Client: The target is Selenoprotein M from Neoptera, or possibly one domain of it, and the binder is an antibody Fv.

Target sequence: MAFKNVIFITLLCTYVAAFTNEDIVSARIESCRGCSLNRLPEVKKFIVEDVPAYDRVEVKYISGAPPELILLGTADNELERLPLSQLNREQCNELLQSKGFPKKNKKSEF

Starting design: VH: EVKLHQSGAELVNPGASVKISCKAPGYIFTSHEMEWVKQRPGHGLEWIGEIYPGSGSTNYNEKFKDKATFTADTSSNTAYMQLSSLTSDDSAVYYCAKNEYLYWGQGTTVTVSS VL: DIELTQSPSSMYASLGERVTITCKASQDIGDLLNWFQQKPGKSPKTLIYHADIPKDGVPSRFSGSGSGQDYSLIISSLEFEDMGIYYCLQADESPFTFGGGTKLELK

Folding the sequences together gives this model.
Amino acid sequence: MAFKNVIFITLLCTYVAAFTNEDIVSARIESCRGCSLNRLPEVKKFIVEDVPAYDRVEVKYISGAPPELILLGTADNELERLPLSQLNREQCNELLQSKGFPKKNKKSEF
Amino acid sequence: EVKLHQSGAELVNPGASVKISCKAPGYIFTSHEMEWVKQRPGHGLEWIGEIYPGSGSTNYNEKFKDKATFTADTSSNTAYMQLSSLTSDDSAVYYCAKNEYLYWGQGTTVTVSS
Amino acid sequence: DIELTQSPSSMYASLGERVTITCKASQDIGDLLNWFQQKPGKSPKTLIYHADIPKDGVPSRFSGSGSGQDYSLIISSLEFEDMGIYYCLQADESPFTFGGGTKLELK
Repeated sequence: MAFKNVIFITLLCTYVAAFTNEDIVSARIESCRGCSLNRLPEVKKFIVEDVPAYDRVEVKYISGAPPELILLGTADNELERLPLSQLNREQCNELLQSKGFPKKNKKSEF
Repeated sequence: EVKLHQSGAELVNPGASVKISCKAPGYIFTSHEMEWVKQRPGHGLEWIGEIYPGSGSTNYNEKFKDKATFTADTSSNTAYMQLSSLTSDDSAVYYCAKNEYLYWGQGTTVTVSS
Repeated sequence: DIELTQSPSSMYASLGERVTITCKASQDIGDLLNWFQQKPGKSPKTLIYHADIPKDGVPSRFSGSGSGQDYSLIISSLEFEDMGIYYCLQADESPFTFGGGTKLELK
């Protein structure tokens, strides 16, 4: 019976960002325009040619910034920040789509 | 191919103003800058300036800062360039271009009569 | 203002020939240089952006190279539809500026 009265206090890691895709309202792509992005042609093609085909996604060029996807909530608050530097063009598109941003067909929109 | 749709040719009197429109597909309108370019025979291509349709921020070539005014209407996915105090030197083809110049309008010919 | 010097100003070339057009900037522009093709009565058409990235749908015979101040557009095997005027543009420093153009004609 000795074990019935032992309260095991465990320090649980609290998560800070408990959100679902339904909490994501918009997204921002941050990157420099040239500089280190010049060594990432697949990411550059994603930012320049693919991102315009997504609603609720904007691009912000920031001098010296690595390319990142920022997921935004209803108060324009940052929910998550995801690096893009290790991804190819297809993976960048898949990541953005997995977060609830469908890619529009250019012809069907026109 | 994605195309920007510009307003039609203009024949105008000296001293008048003209407003050129440039309509983009909605999926590309607010995400990048809109550029304006002038082309005259013998003068090549000249950058007039740019507008960021999302914020409304503008950046003008100093040469055109008293000539051109940019606006954007996000509800209609249309950017505008107004040219004021027209002279014969303003007779040209004017282009809009978007997304790092990846998409161009068909051009708008402005002819300033004497 | 950044000056872009294109060379040659005009040239004749034969079908299947490798064509090289150069653009020299008056200062380092950090690879922020674009190449356009323009046919008579048509708007410019983007071929290459940021020095060496072909736009989607541009034929693979078109390529760009260079860095700093010295840039090249290369057509690996000239086709009839490639006739026209080619321009470079720097978009590094305002005011953005165009090269003077290179007229490419069939020999």

Where is the site?

Consultant: It spans target helices bearing Lys44, Lys45, Val48, Glu49, Pro52 and Arg89, strand residues such as Tyr61, and loops around Arg33 and Lys104. All structures and outcomes here come from computation, not experiment. Numbering is sequential along each chain; binder residues are marked VH or VL, and the rest are the target's. Each step is compared with the reference, the best design so far.

Client: What would you expect VL D56Y to do to binding?

Consultant: Probably weaken it greatly. VL Asp56, in CDR-L2, forms salt bridges with Lys45 and Arg89, and its backbone hydrogen-bonds to Glu49. With tyrosine, no reliable pose emerges, perhaps because a bulky neutral ring cannot replace those charge pairs.

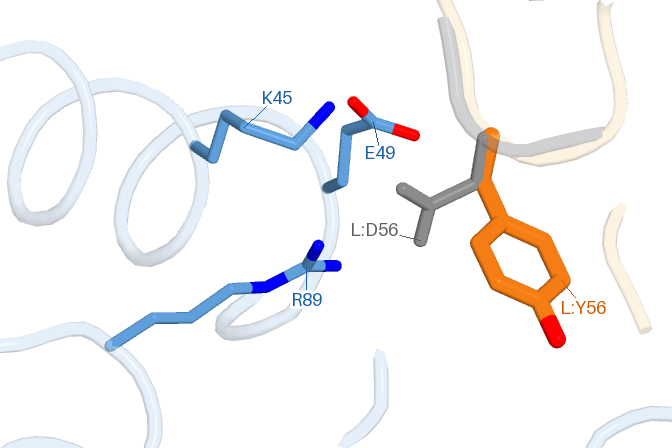
VL D56Y laid onto the earlier pose near Lys45, Glu49 and Arg89, with the old side chain gray, the new one orange and target residues blue. Here and below, any dashes link polar atoms that lie close in one sampled model; the text goes by what most predictions agree on, which may be fewer bonds.

Client: Tighter or looser after VH Y27W?

Consultant: Tighter, by prediction, so it becomes the reference. In CDR-H1, tryptophan keeps tyrosine's contacts with Pro52, Lys106 and Glu109 but gives up Ala53 and Lys104. It adds a hydrogen bond to the Lys106 backbone, which may explain the gain.

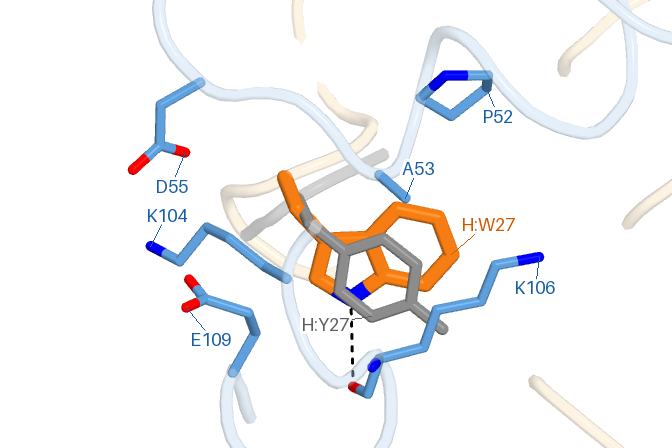
VH Y27W with Pro52, Lys104, Lys106 and Glu109.

Client: Are VH I28N and Y52K with VL G30D and I53S predicted to strengthen or weaken binding?

Consultant: Predicted to strengthen it, and all four carry forward. Where VH Ile28 only rests on Pro52, asparagine hydrogen-bonds to the backbones of Pro52, Tyr54 and Val57. VL Asp30 reaches the Cys35 backbone, and VL Ser53 trades isoleucine's packing for a hydrogen bond to Lys44. VH position 52 makes no lasting contact either way. Polar groups seem to suit this exposed backbone, but no single mutation can take the credit.

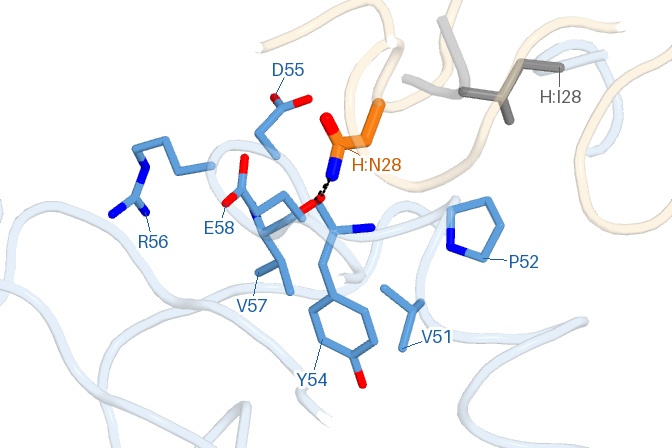
VH I28N with Pro52, Tyr54, Asp55 and Val57.

Client: With VL D56L, does the binder become less sticky?

Consultant: Yes, far less in the prediction. Leucine retains the backbone hydrogen bond to Glu49 but loses both salt bridges, which apparently outweighs removing a negative charge beside Glu49.

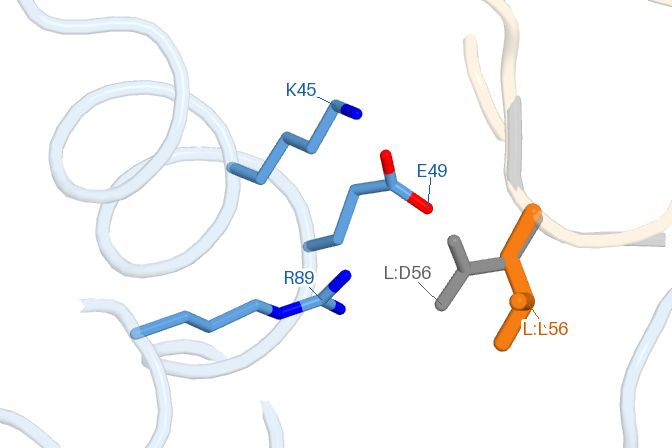
VL D56L with Lys45, Glu49 and Arg89.

Client: What do you expect from VH T30N with VL D31E, L32Y and D56E?

Consultant: Probably much weaker binding. VL Glu56 pairs with Arg89 but misses Lys45, and VL Tyr32 loses leucine's contact with Gly34. VL Glu31 gains a hydrogen bond to Asn38, while VH Asn30 drifts from the target and VH Asn28 loses bonds. Keeping the negative charge does not protect this combination.

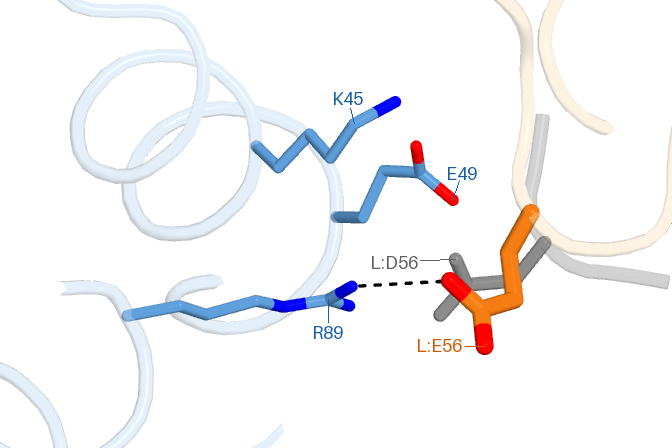
VL D56E with Lys45, Glu49 and Arg89.

Client: Tighter or looser after VH Y103A with VL D31E, L32F and H50Q?

Consultant: Much looser, as modelled, and the pose moves. VL Gln50 still meets Lys44 but lacks histidine's contacts with Arg33 and Asn38, and VL Phe32 loses Gly34. VH Ala103 gives up a marginal contact with Glu49. VL Glu31 gains Cys35 and a bond to Asn38, evidently too little to compensate.

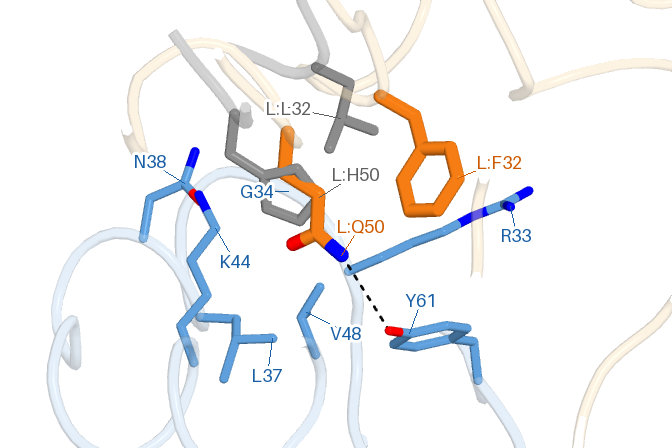
VL H50Q and L32F with Arg33, Gly34, Asn38 and Lys44.

Client: Is VL S53R predicted to strengthen or weaken binding?

Consultant: Neither; predicted binding stays about the same, so serine remains. Arginine exchanges the Lys44 hydrogen bond for bonds to the Leu37 and Asn38 backbones and contact with Pro41, seemingly an even trade.

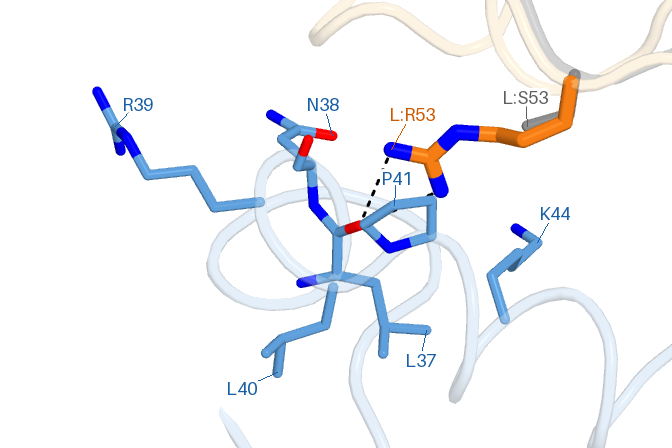
VL S53R with Leu37, Asn38, Pro41 and Lys44.

Client: Does VL K55Y make the binder less sticky?

Consultant: Yes, it is predicted to be far less sticky. VL Lys55 only grazes Glu49; tyrosine lies against it, and neighboring VL Asp56 stops doing so. The contacts hardly explain so large a drop, though losing a positive charge near Glu49 may contribute.

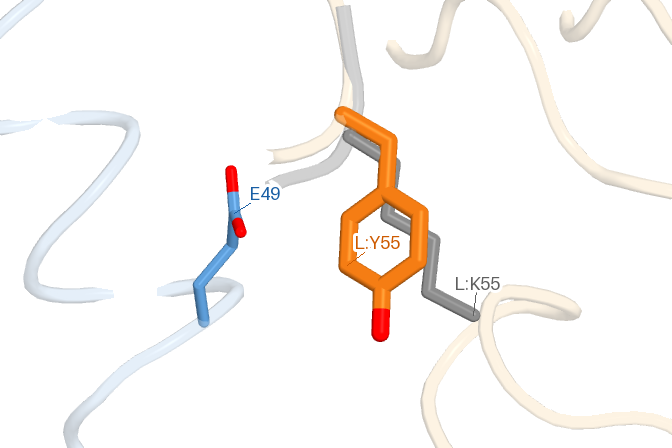
VL K55Y with Glu49.

Client: What should VH G26N do, if anything?

Consultant: Probably nothing much, and the reference stands. Glycine skims Lys104 and Glu109, while asparagine gains a backbone hydrogen bond to Lys104. A bond at this exposed edge may be worth little more than one to water.

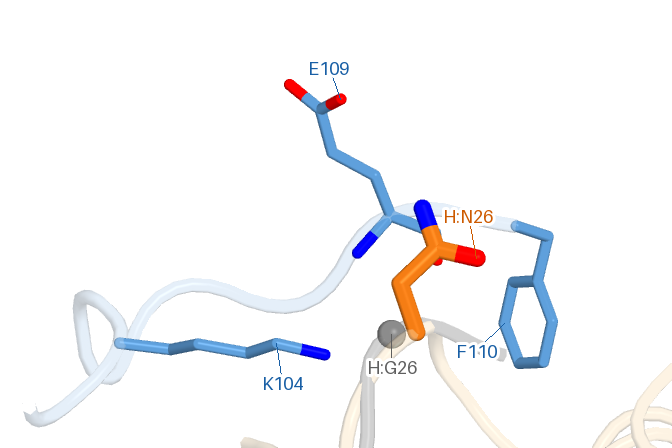
VH G26N with Lys104, Glu109 and Phe110.

Client: Tighter or looser after VH G26D and N99D with VL D31N and D52P?

Consultant: Neither, really, in the prediction, so none is kept. VH Asp26 gains that Lys104 bond, VH Asp99 still touches Pro52, and VL Asn31 settles against Asn38. VL Pro52 forfeits aspartate's salt bridge with Lys44, so gains and losses may cancel.

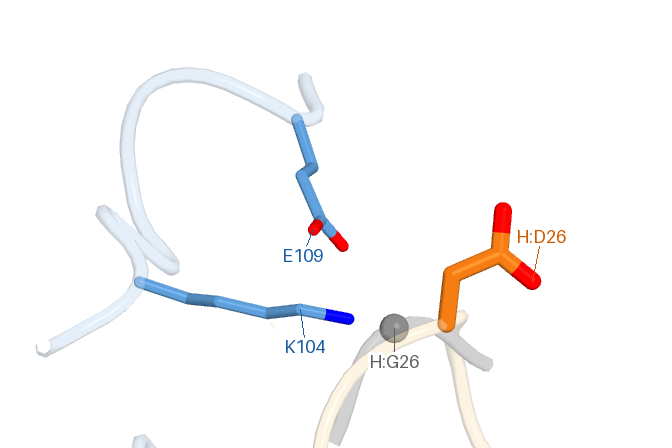
VH G26D with Lys104 and Glu109.

Client: Is VL Y49F predicted to strengthen or weaken binding?

Consultant: Neither; predicted binding barely changes, and tyrosine stays. This framework residue lies on Lys44, Val48 and Glu49 and hydrogen-bonds to Glu49. Phenylalanine loses that bond but covers Lys45, Val48 and Glu49, suggesting the hydroxyl is dispensable.

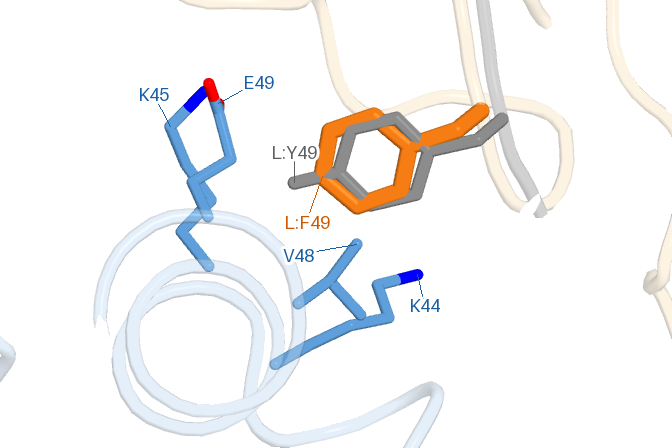
VL Y49F with Lys44, Lys45, Val48 and Glu49.

Client: With VH W27R, N28S and L102V plus VL D56H, is the binder less sticky?

Consultant: Yes, far less by prediction, with no dependable pose. The mutations replace the residues touching Phe110, bonding to the backbone around Pro52, covering Val48 and pairing with Lys45 and Arg89. Losing VL Asp56 could suffice, given the earlier steps, but the effects cannot be separated.

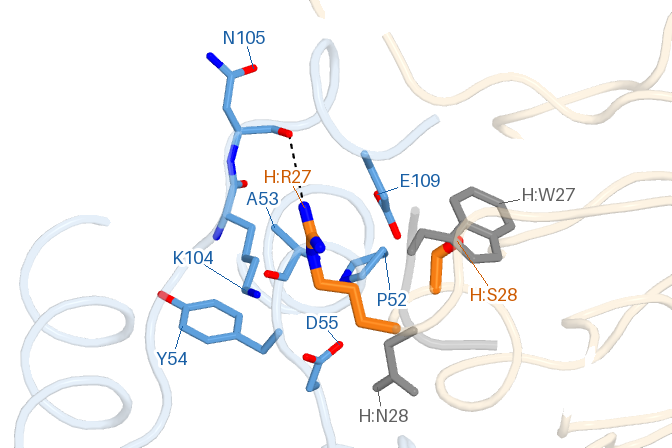
VH N28S and W27R with Pro52, Tyr54, Asp55 and Lys104.

Client: What would you expect of VH N28G, T30G and L102W with VL P54T?

Consultant: Probably a large loss of binding. VH Gly28 loses asparagine's hydrogen bonds, VH Gly30 leaves the strand that threonine brushes, and VH Trp102 keeps Glu49 but loses Val48. VL Thr54 preserves the backbone bond to Lys45. Two added glycines may also make CDR-H1 too flexible.

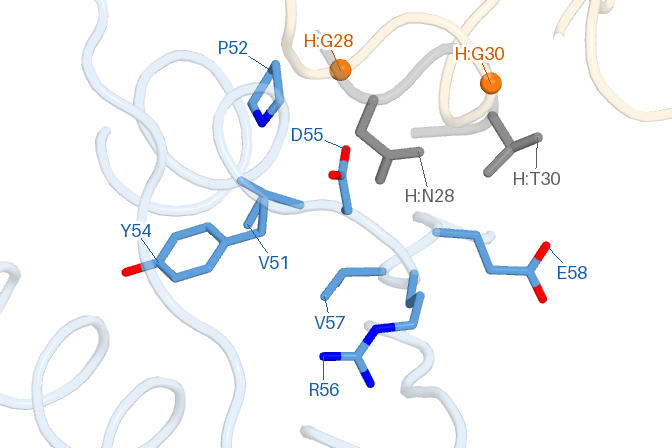
VH N28G and T30G with Pro52, Tyr54, Asp55 and Val57.

Client: Tighter or looser after VH E100D?

Consultant: Looser, as computed. In CDR-H3, aspartate keeps the Arg33 salt bridge and the Tyr61 hydrogen bond, but no longer nestles against Val48 and Tyr61. Glutamate's extra methylene apparently supplies useful packing.

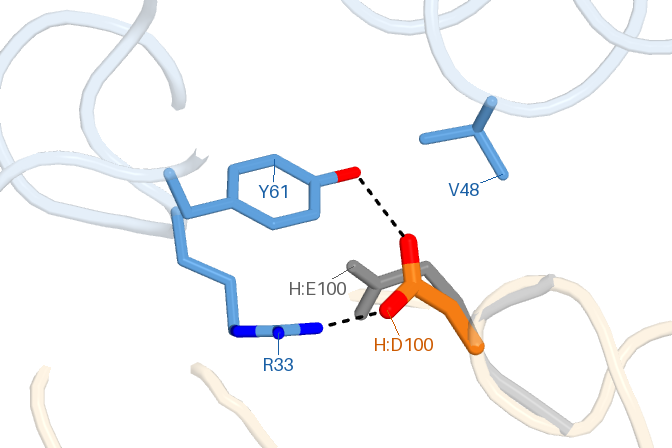
VH E100D with Arg33, Val48 and Tyr61.

Client: Is VL Y49G predicted to strengthen or weaken binding?

Consultant: Predicted to weaken it sharply, leaving no trustworthy pose. Glycine removes the whole ring lying over Lys44, Val48 and Glu49, presumably opening a gap against the helix.

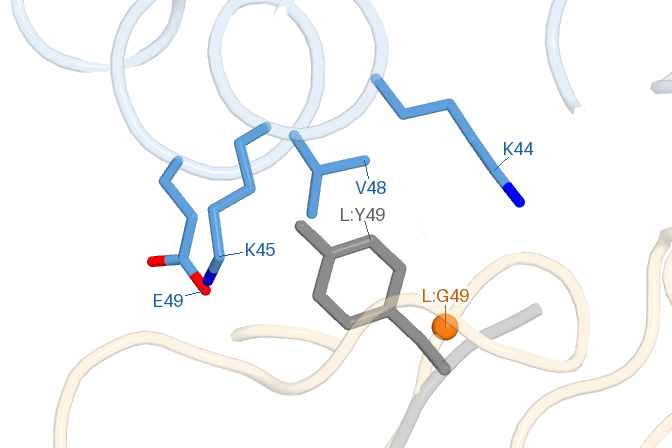
VL Y49G with Lys44, Lys45, Val48 and Glu49.

Client: Does VH W27Y make the binder less sticky?

Consultant: No, it is predicted to be stickier, and becomes the reference. In the outgoing reference, tryptophan's only steady contact is Phe110. Tyrosine meets Ala53, Asp55 and Lys104 in a shifted pose, where VL Asp30 and VL Asp31 gain contacts with Cys35, although VH Asn28 loses some. This reverses the earlier mutation, so the preferred ring seems to depend on the surrounding residues.

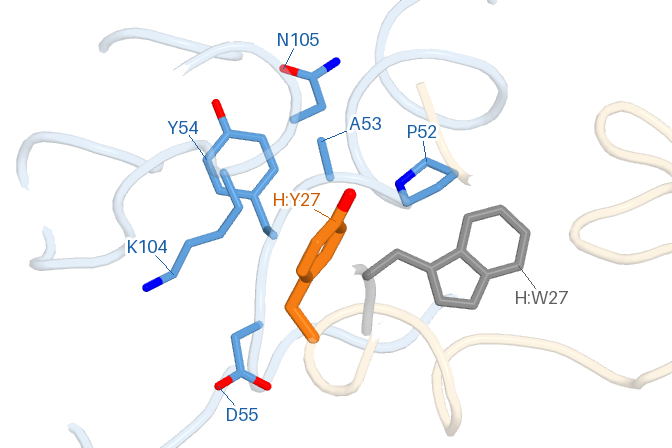
VH W27Y, with the old binder laid onto the new pose, near Pro52, Ala53, Asp55 and Lys104.

Client: What would you expect VL Y49V to do?

Consultant: Probably weaken binding greatly; again no reliable pose appears. Valine is hydrophobic but likely too short to span Lys44, Val48 and Glu49. Together with phenylalanine and glycine, this points to a need for a broad ring.

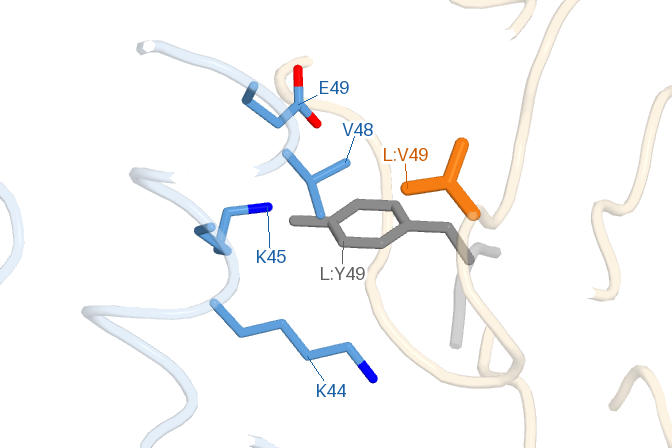
VL Y49V with Lys44, Lys45, Val48 and Glu49.

Client: Tighter or looser after VL L32F?

Consultant: Much looser, in the prediction. Leucine in CDR-L1 fits against Arg33 and Gly34, whereas phenylalanine touches only Arg33, and VL Asp30 loses its hold on Gly34 and Cys35. A ring may be too bulky here, consistent with both earlier combinations containing one.

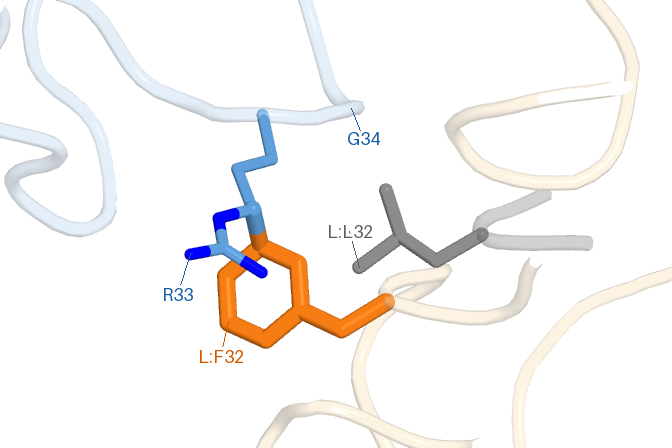
VL L32F with Arg33 and Gly34.

Client: Which design is best overall?

Consultant: The reference reached with VH W27Y. It differs from the start by VH I28N and Y52K and VL G30D and I53S, and is predicted to bind far better, with a confidently modelled interface.

Final design: VH: EVKLHQSGAELVNPGASVKISCKAPGYNFTSHEMEWVKQRPGHGLEWIGEIKPGSGSTNYNEKFKDKATFTADTSSNTAYMQLSSLTSDDSAVYYCAKNEYLYWGQGTTVTVSS VL: DIELTQSPSSMYASLGERVTITCKASQDIDDLLNWFQQKPGKSPKTLIYHADSPKDGVPSRFSGSGSGQDYSLIISSLEFEDMGIYYCLQADESPFTFGGGTKLELK

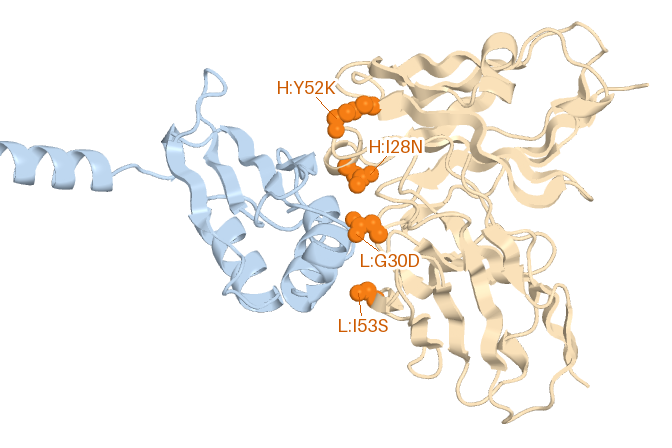
The whole final complex, with the target pale blue, the binder pale orange and side chains that differ from the start as orange spheres.

Client: What does this target want from a binder?

Consultant: The predictions favor aspartate at VL 56 near Arg89 and Lys45, an aromatic ring at VL 49 over Val48 and Glu49, leucine at VL 32 beside Gly34, and glutamate at VH 100 reaching Arg33 and Tyr61. They also favor polar VH Asn28, VL Asp30 and VL Ser53, though these are introduced only as a group, and tyrosine at VH 27 in that setting. VH 26 and VL 53 tolerate some change. They disfavor neutral replacements at VL 56, small side chains at VL 49, rings at VL 32 or VL 55, and a shorter acid at VH 100.